Design review of a minibinder against a 2Fe-2S iron-sulfur cluster binding protein

The target was a 2Fe-2S iron-sulfur cluster binding domain-containing protein from Gammaproteobacteria.

Target sequence: MPSITYIKADNEEITLNVPSGMTLMHGATLNNIDGLLAECGGAMICATCHCYIDQQFVNKIKPASAGERDKLRIVNTPMPNSRLACQIPVTEAIEGIRVYLPASQVLNR

Starting binder sequence: QFYSRKTRRFFRKLHRLFDRLVKEVKKKGKKSKKGKKKFLKKFRREAKKLRRQALKDGVSRRIARRGYRSAVRSFKKYLD

A model of the two together, with the target as the first chain:
């Protein structure tokens, strides 16, 4: 059961054990971690599960699909390590991953 | 969020609509103000059809509105 650390915008860290087969979104939402709205429950019609993946783990997770990359264009502060948490399965390969949460998931207009 | 099966189906249809229209936008290669307005109008029209079907399928009015608004907001932002 991989250990996942979520780092909130105020630098509060929360470490959880999340079963393999769930996603990073599920780990955060089932444990009421602020910073992920997941408005669409992982259906990729929103962009409210935006997170930044620690560079040490970028090569250990499934690459973003074209659909995810298109959606990432709309998040507030996209970075090269931006991902949608609902698209990252929890696997043993990401044991100890650090996941940084943006200050807001509300899309700027 | 633990959405019902019918709600998840509605959301998947909205996502497929998003992907389809994004492919059309990329094919055009143009992002004029008039062109963006035309794509957004098309997206809204199709998303309304999906919302109506979702309501018929028993998705609550609140959730159907949320899915519709979220999808339109995302597509509008994509066009920006």
């Amino acid at each position: 059961m991989p250990s996942i650390t979520y780092i909130k915008a105020d630098n509060e860290e929360i470490t959880l054990n999340v079963p393999s087969g769930m996603t990073l979104m599920h780990g955060a939402t089932l444990n009421n971690i602020d910073g992920l709205l997941a408005e669409c429950g992982g259906a990729m019609i929103c962009a409210t599960c935006h997170c930044y993946i620690d560079q040490q783990f970028v090569n250990k997770i499934k690459p973003a699909s074209a659909g995810e990359r298109d959606k990432l264009r709309i998040v507030n502060t996209p970075m090269p390590n931006s991902r949608l948490a609902c698209q990252i399965p929890v696997t043993e390969a990401i044991e100890g991953i650090r996941v940084y949460l943006p200050a807001s998931q509300v899309l700027n207009r | 969020q633990f959405y019902s099966r019918k709600t998840r189906r509605f959301f998947r249809k909205l996502h497929r609509l998003f992907d389809r229209l994004v492919k059309e936008v990329k094919k055009k290669g143009k992002k004029s103000k008039k062109g963006k307005k035309k794509f957004l109008k098309k997206f809204r029209r199709e998303a309304k059809k999906l919302r109506r079907q979702a309501l018929k399928d028993g998705v609550s009015r609140r959730i159907a509105r949320r899915g519709y608004r979220s999808a339109v907001r995302s597509f509008k932002k994509y066009l920006d």

All structures and mutational effects described here came from computation, and none was measured in an experiment.

The first mutant changed S to M at position 70, in helix 3 of the binder, where the serine had formed a hydrogen bond with target E39. The modelled interaction became much stronger, and this mutant became the working design. The methionine lay against target E39, C40 and I45. Elsewhere, binder H15 gained a hydrogen bond to target K71 and binder Y78 reached target I74. A long, flexible, nonpolar side chain probably covered this partly hydrophobic loop better than a serine could.

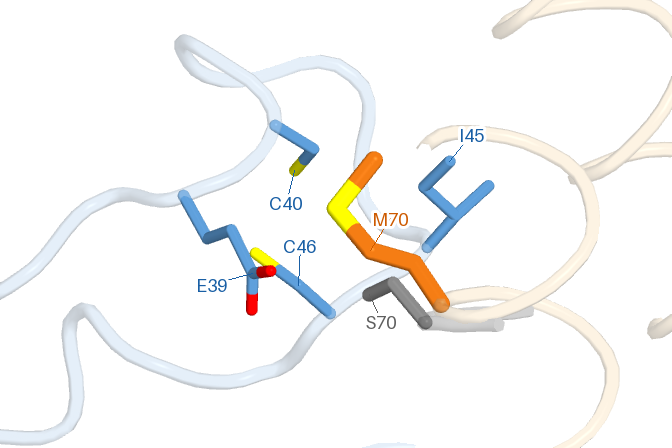
S to M at binder position 70, with the old side chain in gray, the new one in orange, and target E39, C40, I45 and C46 in blue. Only one of the repeated predictions is pictured each time, with dashes for its possible hydrogen bonds; the description keeps to bonds found in a majority of the models.

Further along helix 3, Y to F at position 78 altered a residue that rested on target D70, R73 and I74 and hydrogen-bonded to that arginine. The calculation disfavored the mutation, and the tyrosine stayed. Phenylalanine retained only the packing against target R73. The hydroxyl seems to have both supplied a polar bond and helped seat the ring on the target helix.

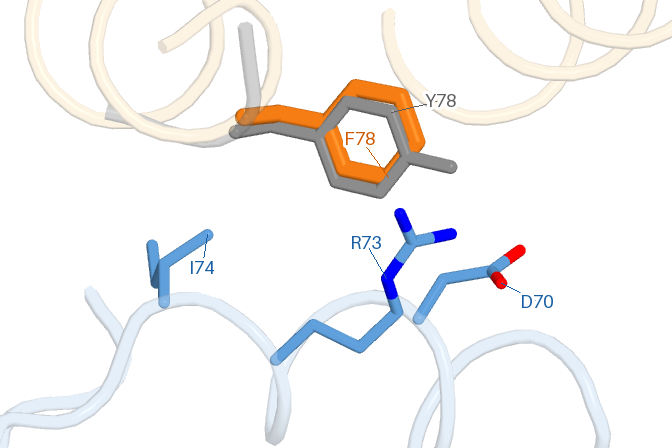
Y to F at binder position 78, beside target D70, R73 and I74.

In binder helix 1, K to R at position 26 replaced a lysine that formed a salt bridge with target D70. Predicted affinity was lower, so the lysine was kept. Arginine preserved the bridge but also brought its positive charge near target R73, which may have added repulsion.

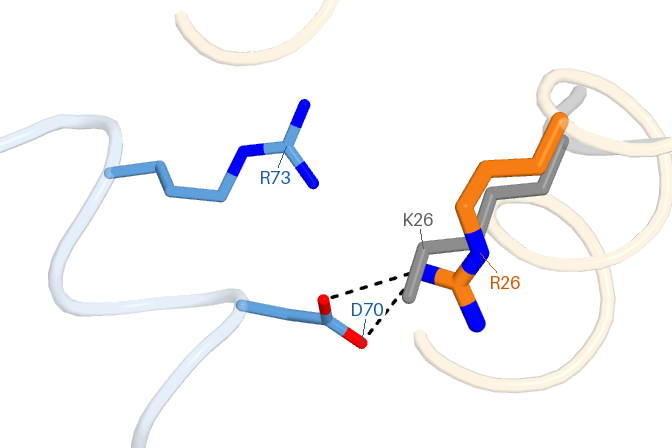
K to R at binder position 26, with target D70 and R73.

Another helix 1 mutant, L to V at position 14, changed a side chain that leaned on target I45. This was predicted to be deleterious and was not carried forward. Valine still touched I45, so the contacts alone did not explain the result. Its shorter reach and lower helix propensity were both possible causes.

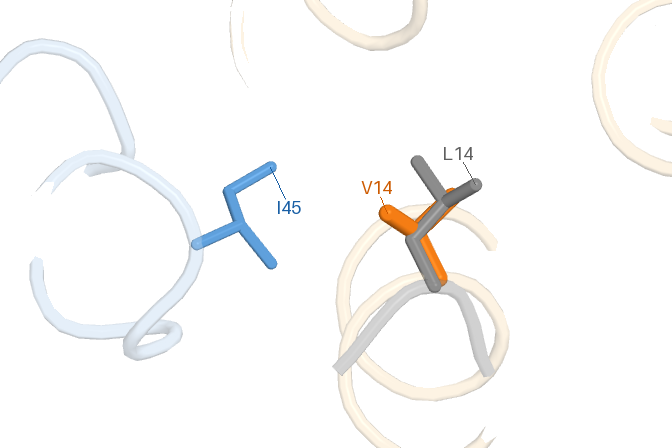
L to V at binder position 14, next to target I45.

The mutation S to N at position 74, in helix 3, replaced a serine that hydrogen-bonded to the backbone of target I45. Predicted affinity rose, and the asparagine joined M70 in the working design. It bonded to the backbones of both I45 and C46 and packed against target I74. Binder K77 also gained contact with target L107, while binder R73 lost it. An amide can both donate and accept hydrogen bonds, which may have suited the exposed backbone of this loop.

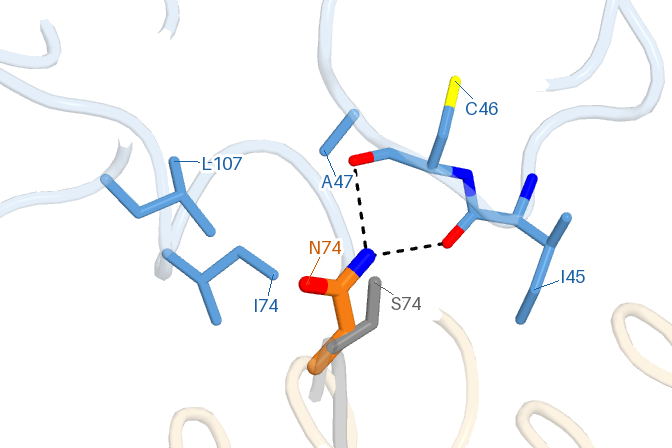
S to N at binder position 74, among target I45, C46, A47, I74 and L107.

Next came M to Y at position 70, where the methionine in the current model sat against target C40 and C46. The modelled interaction weakened, and methionine was retained. Tyrosine touched target E39, C46 and T48 but not C40. Binder F18 and A71 lost their contacts with target I45, and binder D19 lost a salt bridge to target K71. The rigid ring probably shifted the binder where methionine had been able to bend to fit.

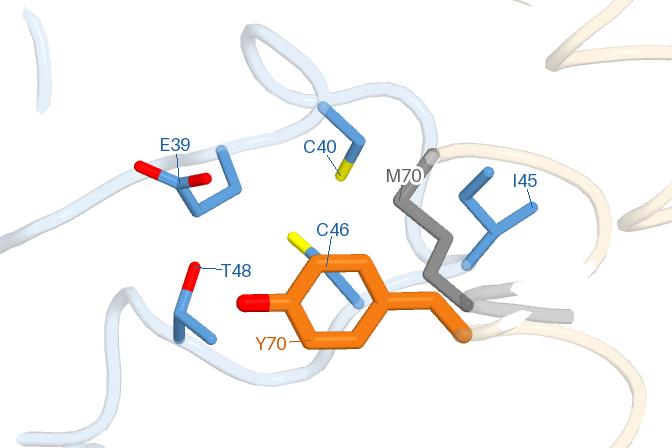
M to Y at binder position 70, with target E39, C40, I45, C46 and T48.

In the binder's N-terminal loop, Y to G at position 3 removed a side chain that lay across target E39, C40 and G41, at a residue that also hydrogen-bonded to the E39 backbone. The mutant was disfavored by the calculation and set aside. Glycine made no lasting contact with the target. Binder F2 moved onto G41, but apparently could not make up for the missing tyrosine.

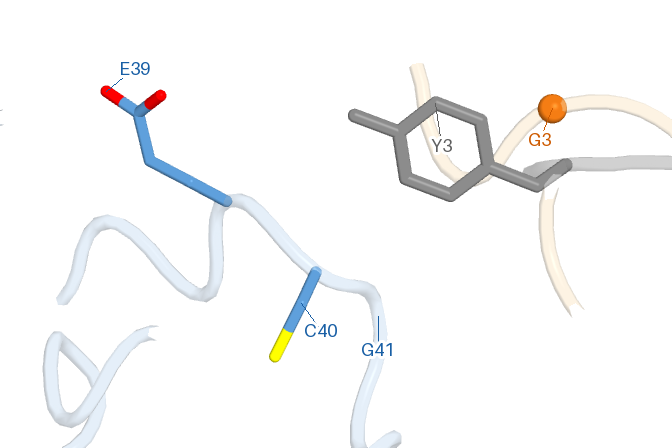
Y to G at binder position 3, near target E39, C40 and G41.

The neighboring mutation, F to L at position 2, replaced a ring that only grazed target L30. It was predicted to be neutral, and the working design kept its phenylalanine. Leucine had no persistent contact, suggesting that the touch on L30 had been worth little.

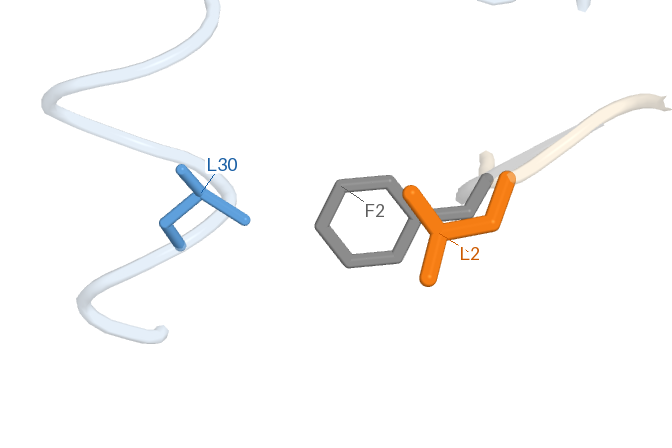
F to L at binder position 2, with target L30.

The mutant with L to F at position 14 again altered the leucine resting on target I45. Predicted affinity fell sharply, and leucine stayed. Phenylalanine still reached I45, as did binder F11, but binder F18 and A71 lost it, and the bridge from binder D19 to target K71 disappeared. The larger ring likely crowded the group of side chains around I45. Taken with the valine result, this suggested a site sensitive to both size and shape.

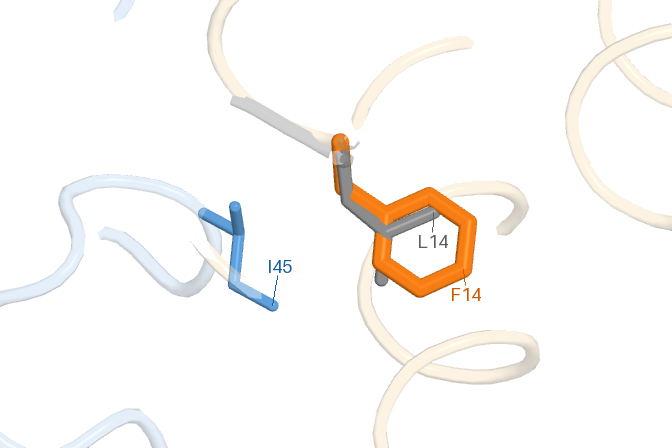
L to F at binder position 14, against target I45.

With Y to S at position 3, a small polar residue replaced the tyrosine that covered target E39, C40 and G41. The modelled interaction was far weaker, so the mutation was dropped. Serine made no stable contact, and binder K77 also came away from target L107. As with glycine, the likely cost was the loss of a large side chain able to reach and cover the loop. A hydroxyl alone was no substitute.

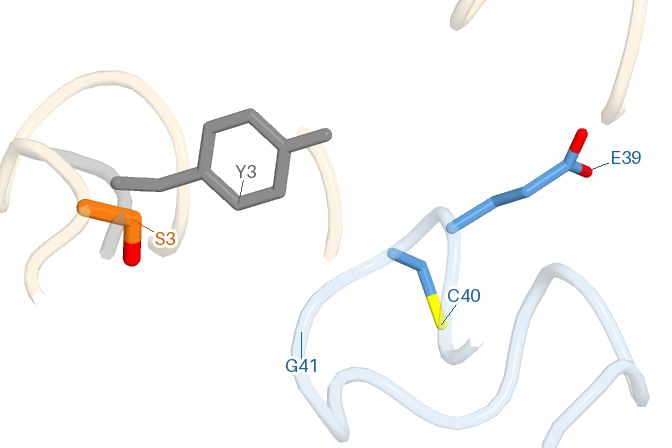
Y to S at binder position 3, alongside target E39, C40 and G41.

In helix 1, V to A at position 22 trimmed a residue packed against target D70. The calculation strongly disfavored it, and valine remained. Alanine only brushed D70, and more distant contacts were lost: binder Y3 with target G41, F18 with target I45, and M70 with target C40. The penalty may have reflected this wider rearrangement more than the local loss of packing.

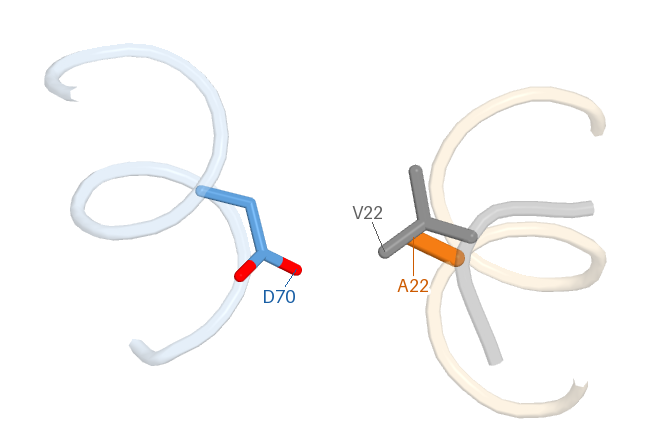
V to A at binder position 22, beside target D70.

The mutation H to N at position 15, also in helix 1, replaced a histidine that packed on target M44 and hydrogen-bonded to both the M44 backbone and target K71. It was predicted to be beneficial and entered the working design alongside M70 and N74. Asparagine gave up the backbone bond, but kept the M44 packing and the K71 bond and added contact with target I45. The smaller polar side chain may have settled more closely against the loop.

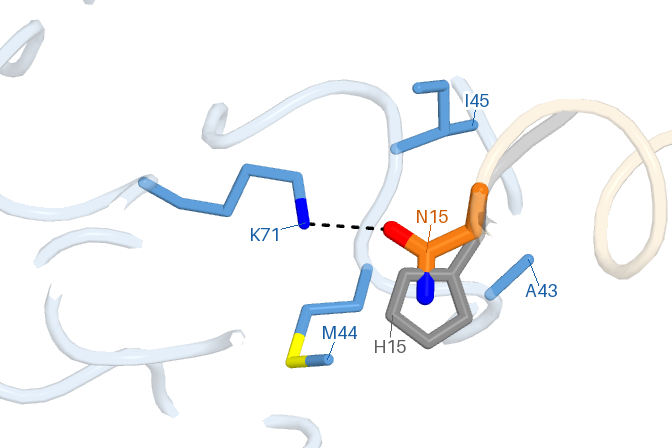
H to N at binder position 15, with target A43, M44, I45 and K71.

F to L at position 2 was then tested on this updated design, in which the phenylalanine rested on target L30. Predicted affinity was again essentially unchanged, and the mutation was not adopted. Leucine lost the contact, further evidence that L30 contributed little.

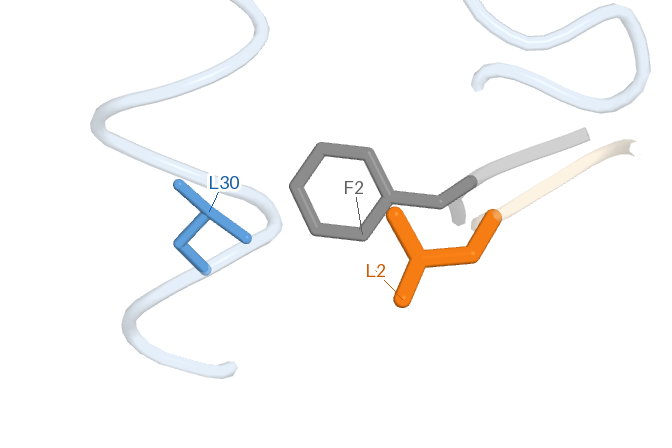
F to L at binder position 2 in the N15 design, near target L30.

The following mutant carried N to Y at position 15, where the asparagine touched target M44 and I45 and bonded to target K71. The modelled interaction grew weaker, and asparagine was kept. Tyrosine packed against M44 and K71 but lost the hydrogen bond and the I45 contact. Binder F18 and A71 also left I45, and binder D19 no longer paired with target K71. The same losses had followed the aromatic mutations at positions 14 and 70, pointing to limited room around I45.

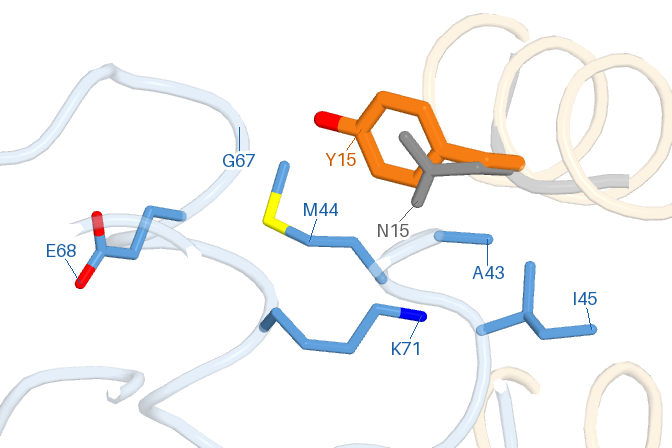
N to Y at binder position 15, among target A43, M44, I45, G67, E68 and K71.

V to A at position 22 was repeated with N15 in place, again shortening the valine that lay against target D70. This time the calculation showed no clear preference, and the working design retained valine. Alanine still made only slight contact with D70. Binder D19 drew near that like-charged residue, and binder R73 lost a hydrogen bond to the target C46 backbone, but the earlier packing losses did not recur. The large penalty seen before may therefore have depended on the surrounding sequence or on the particular modelled pose.

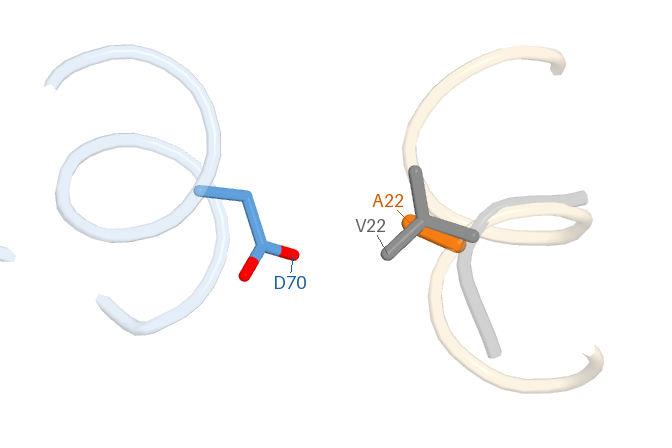
V to A at binder position 22 in the N15 design, with target D70.

The mutation F to Y at position 2 added a hydroxyl to the ring that touched target L30. The modelled interaction stayed about the same, and phenylalanine was left in place. Like leucine, tyrosine formed no lasting contact, consistent with a loosely held position at the edge of the interface.

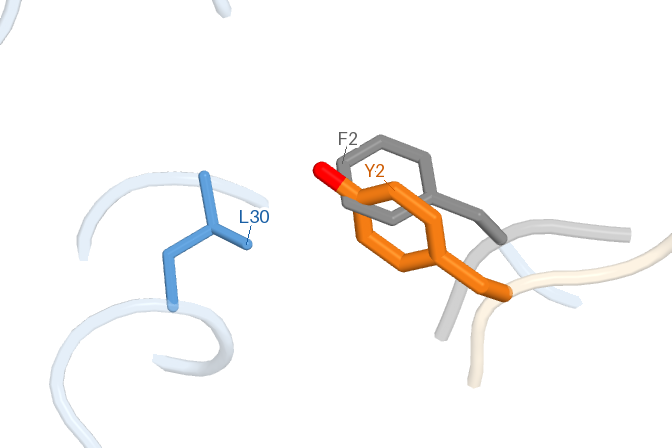
F to Y at binder position 2, next to target L30.

In helix 1, F to L at position 10 changed a residue with no persistent target contact. The mutation was predicted to be neutral and was not taken up. Leucine did not engage the target either, so there was probably little to gain or lose at the interface.

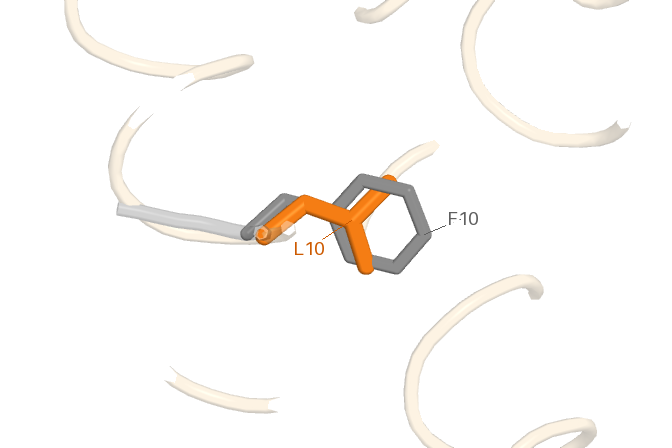
F to L at binder position 10, with no target residue close enough to be drawn.

N to S at position 74 restored the starting residue in place of the asparagine that bonded to the target I45 and C46 backbones and touched target I74. Predicted affinity hardly moved, and asparagine stayed in the working design. Serine kept only the bond to I45. The contacts did not explain why asparagine had helped earlier yet seemed dispensable here. Its advantage may have depended on the rest of the binder, which now included N15.

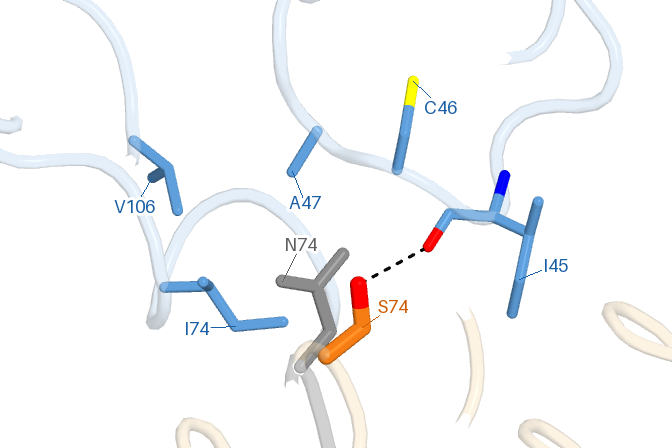
N to S at binder position 74, with target I45, C46, A47, I74 and V106.

The mutation R to E at position 73 reversed the charge of a helix 3 residue that formed a salt bridge with target E39, bonded to the target C46 backbone and packed on target L107. The calculation neither favored nor disfavored it, and arginine was retained. Glutamate lost those contacts and lay against target N108 and R109 instead, while binder K77 gained a hydrogen bond to the target L107 backbone. The new contacts with the target's C-terminal tail may have offset the lost ones.

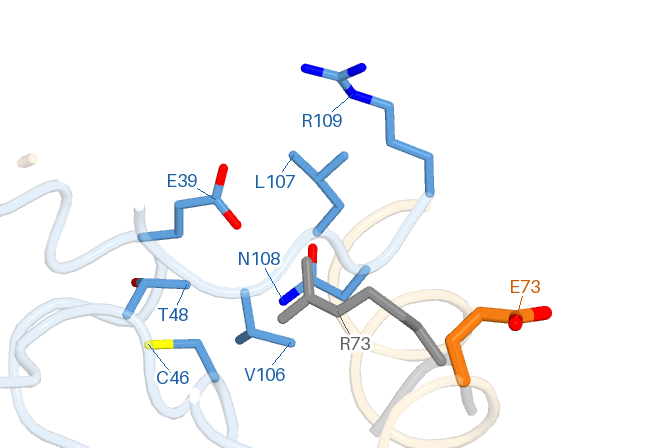
R to E at binder position 73, with target E39, C46, T48 and V106 through R109.

The best design overall carried three mutations: H to N at position 15, S to M at position 70 and S to N at position 74. Its predicted affinity was much higher than that of the starting binder, and its interface was modelled with confidence.

Final binder sequence: QFYSRKTRRFFRKLNRLFDRLVKEVKKKGKKSKKGKKKFLKKFRREAKKLRRQALKDGVSRRIARRGYRMAVRNFKKYLD

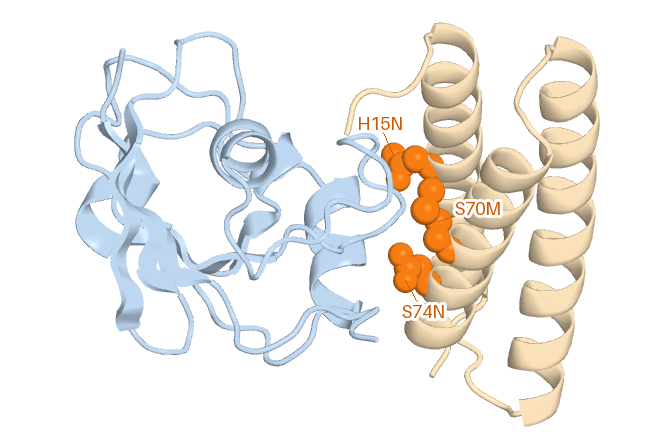
The whole final complex, with the target in pale blue, the binder in pale orange, and the side chains that differ from the start as orange spheres.

The predictions favored a binder that fitted closely around the target loop from E39 to C46, especially I45. Flexible, nonpolar methionine at binder position 70 gave the largest gain. The other preferences were for leucine at 14, compact polar asparagine at 15, and tyrosine at 3 to cover target E39 through G41. Position 74 was suited by a small polar residue bonding to the loop backbone, with asparagine ahead of serine in only one of two comparisons. Along the target helix bearing D70, K71 and R73, the calculation preferred lysine at binder position 26 and tyrosine with its hydroxyl at 78. Valine was the safer choice at 22, although its importance varied. Binder F11, F18, D19, A71 and K77 also contacted the target in the final model but were never mutated.

The predictions argued against tyrosine at binder positions 15 and 70 and phenylalanine at 14, each of which disturbed the packing around target I45 and the salt bridge to target K71. They also disfavored shrinking binder Y3 or L14, removing the hydroxyl of Y78, and placing arginine at 26 near target R73. Binder positions 2, 10 and 73 tolerated the mutations tried and appeared to offer the most freedom.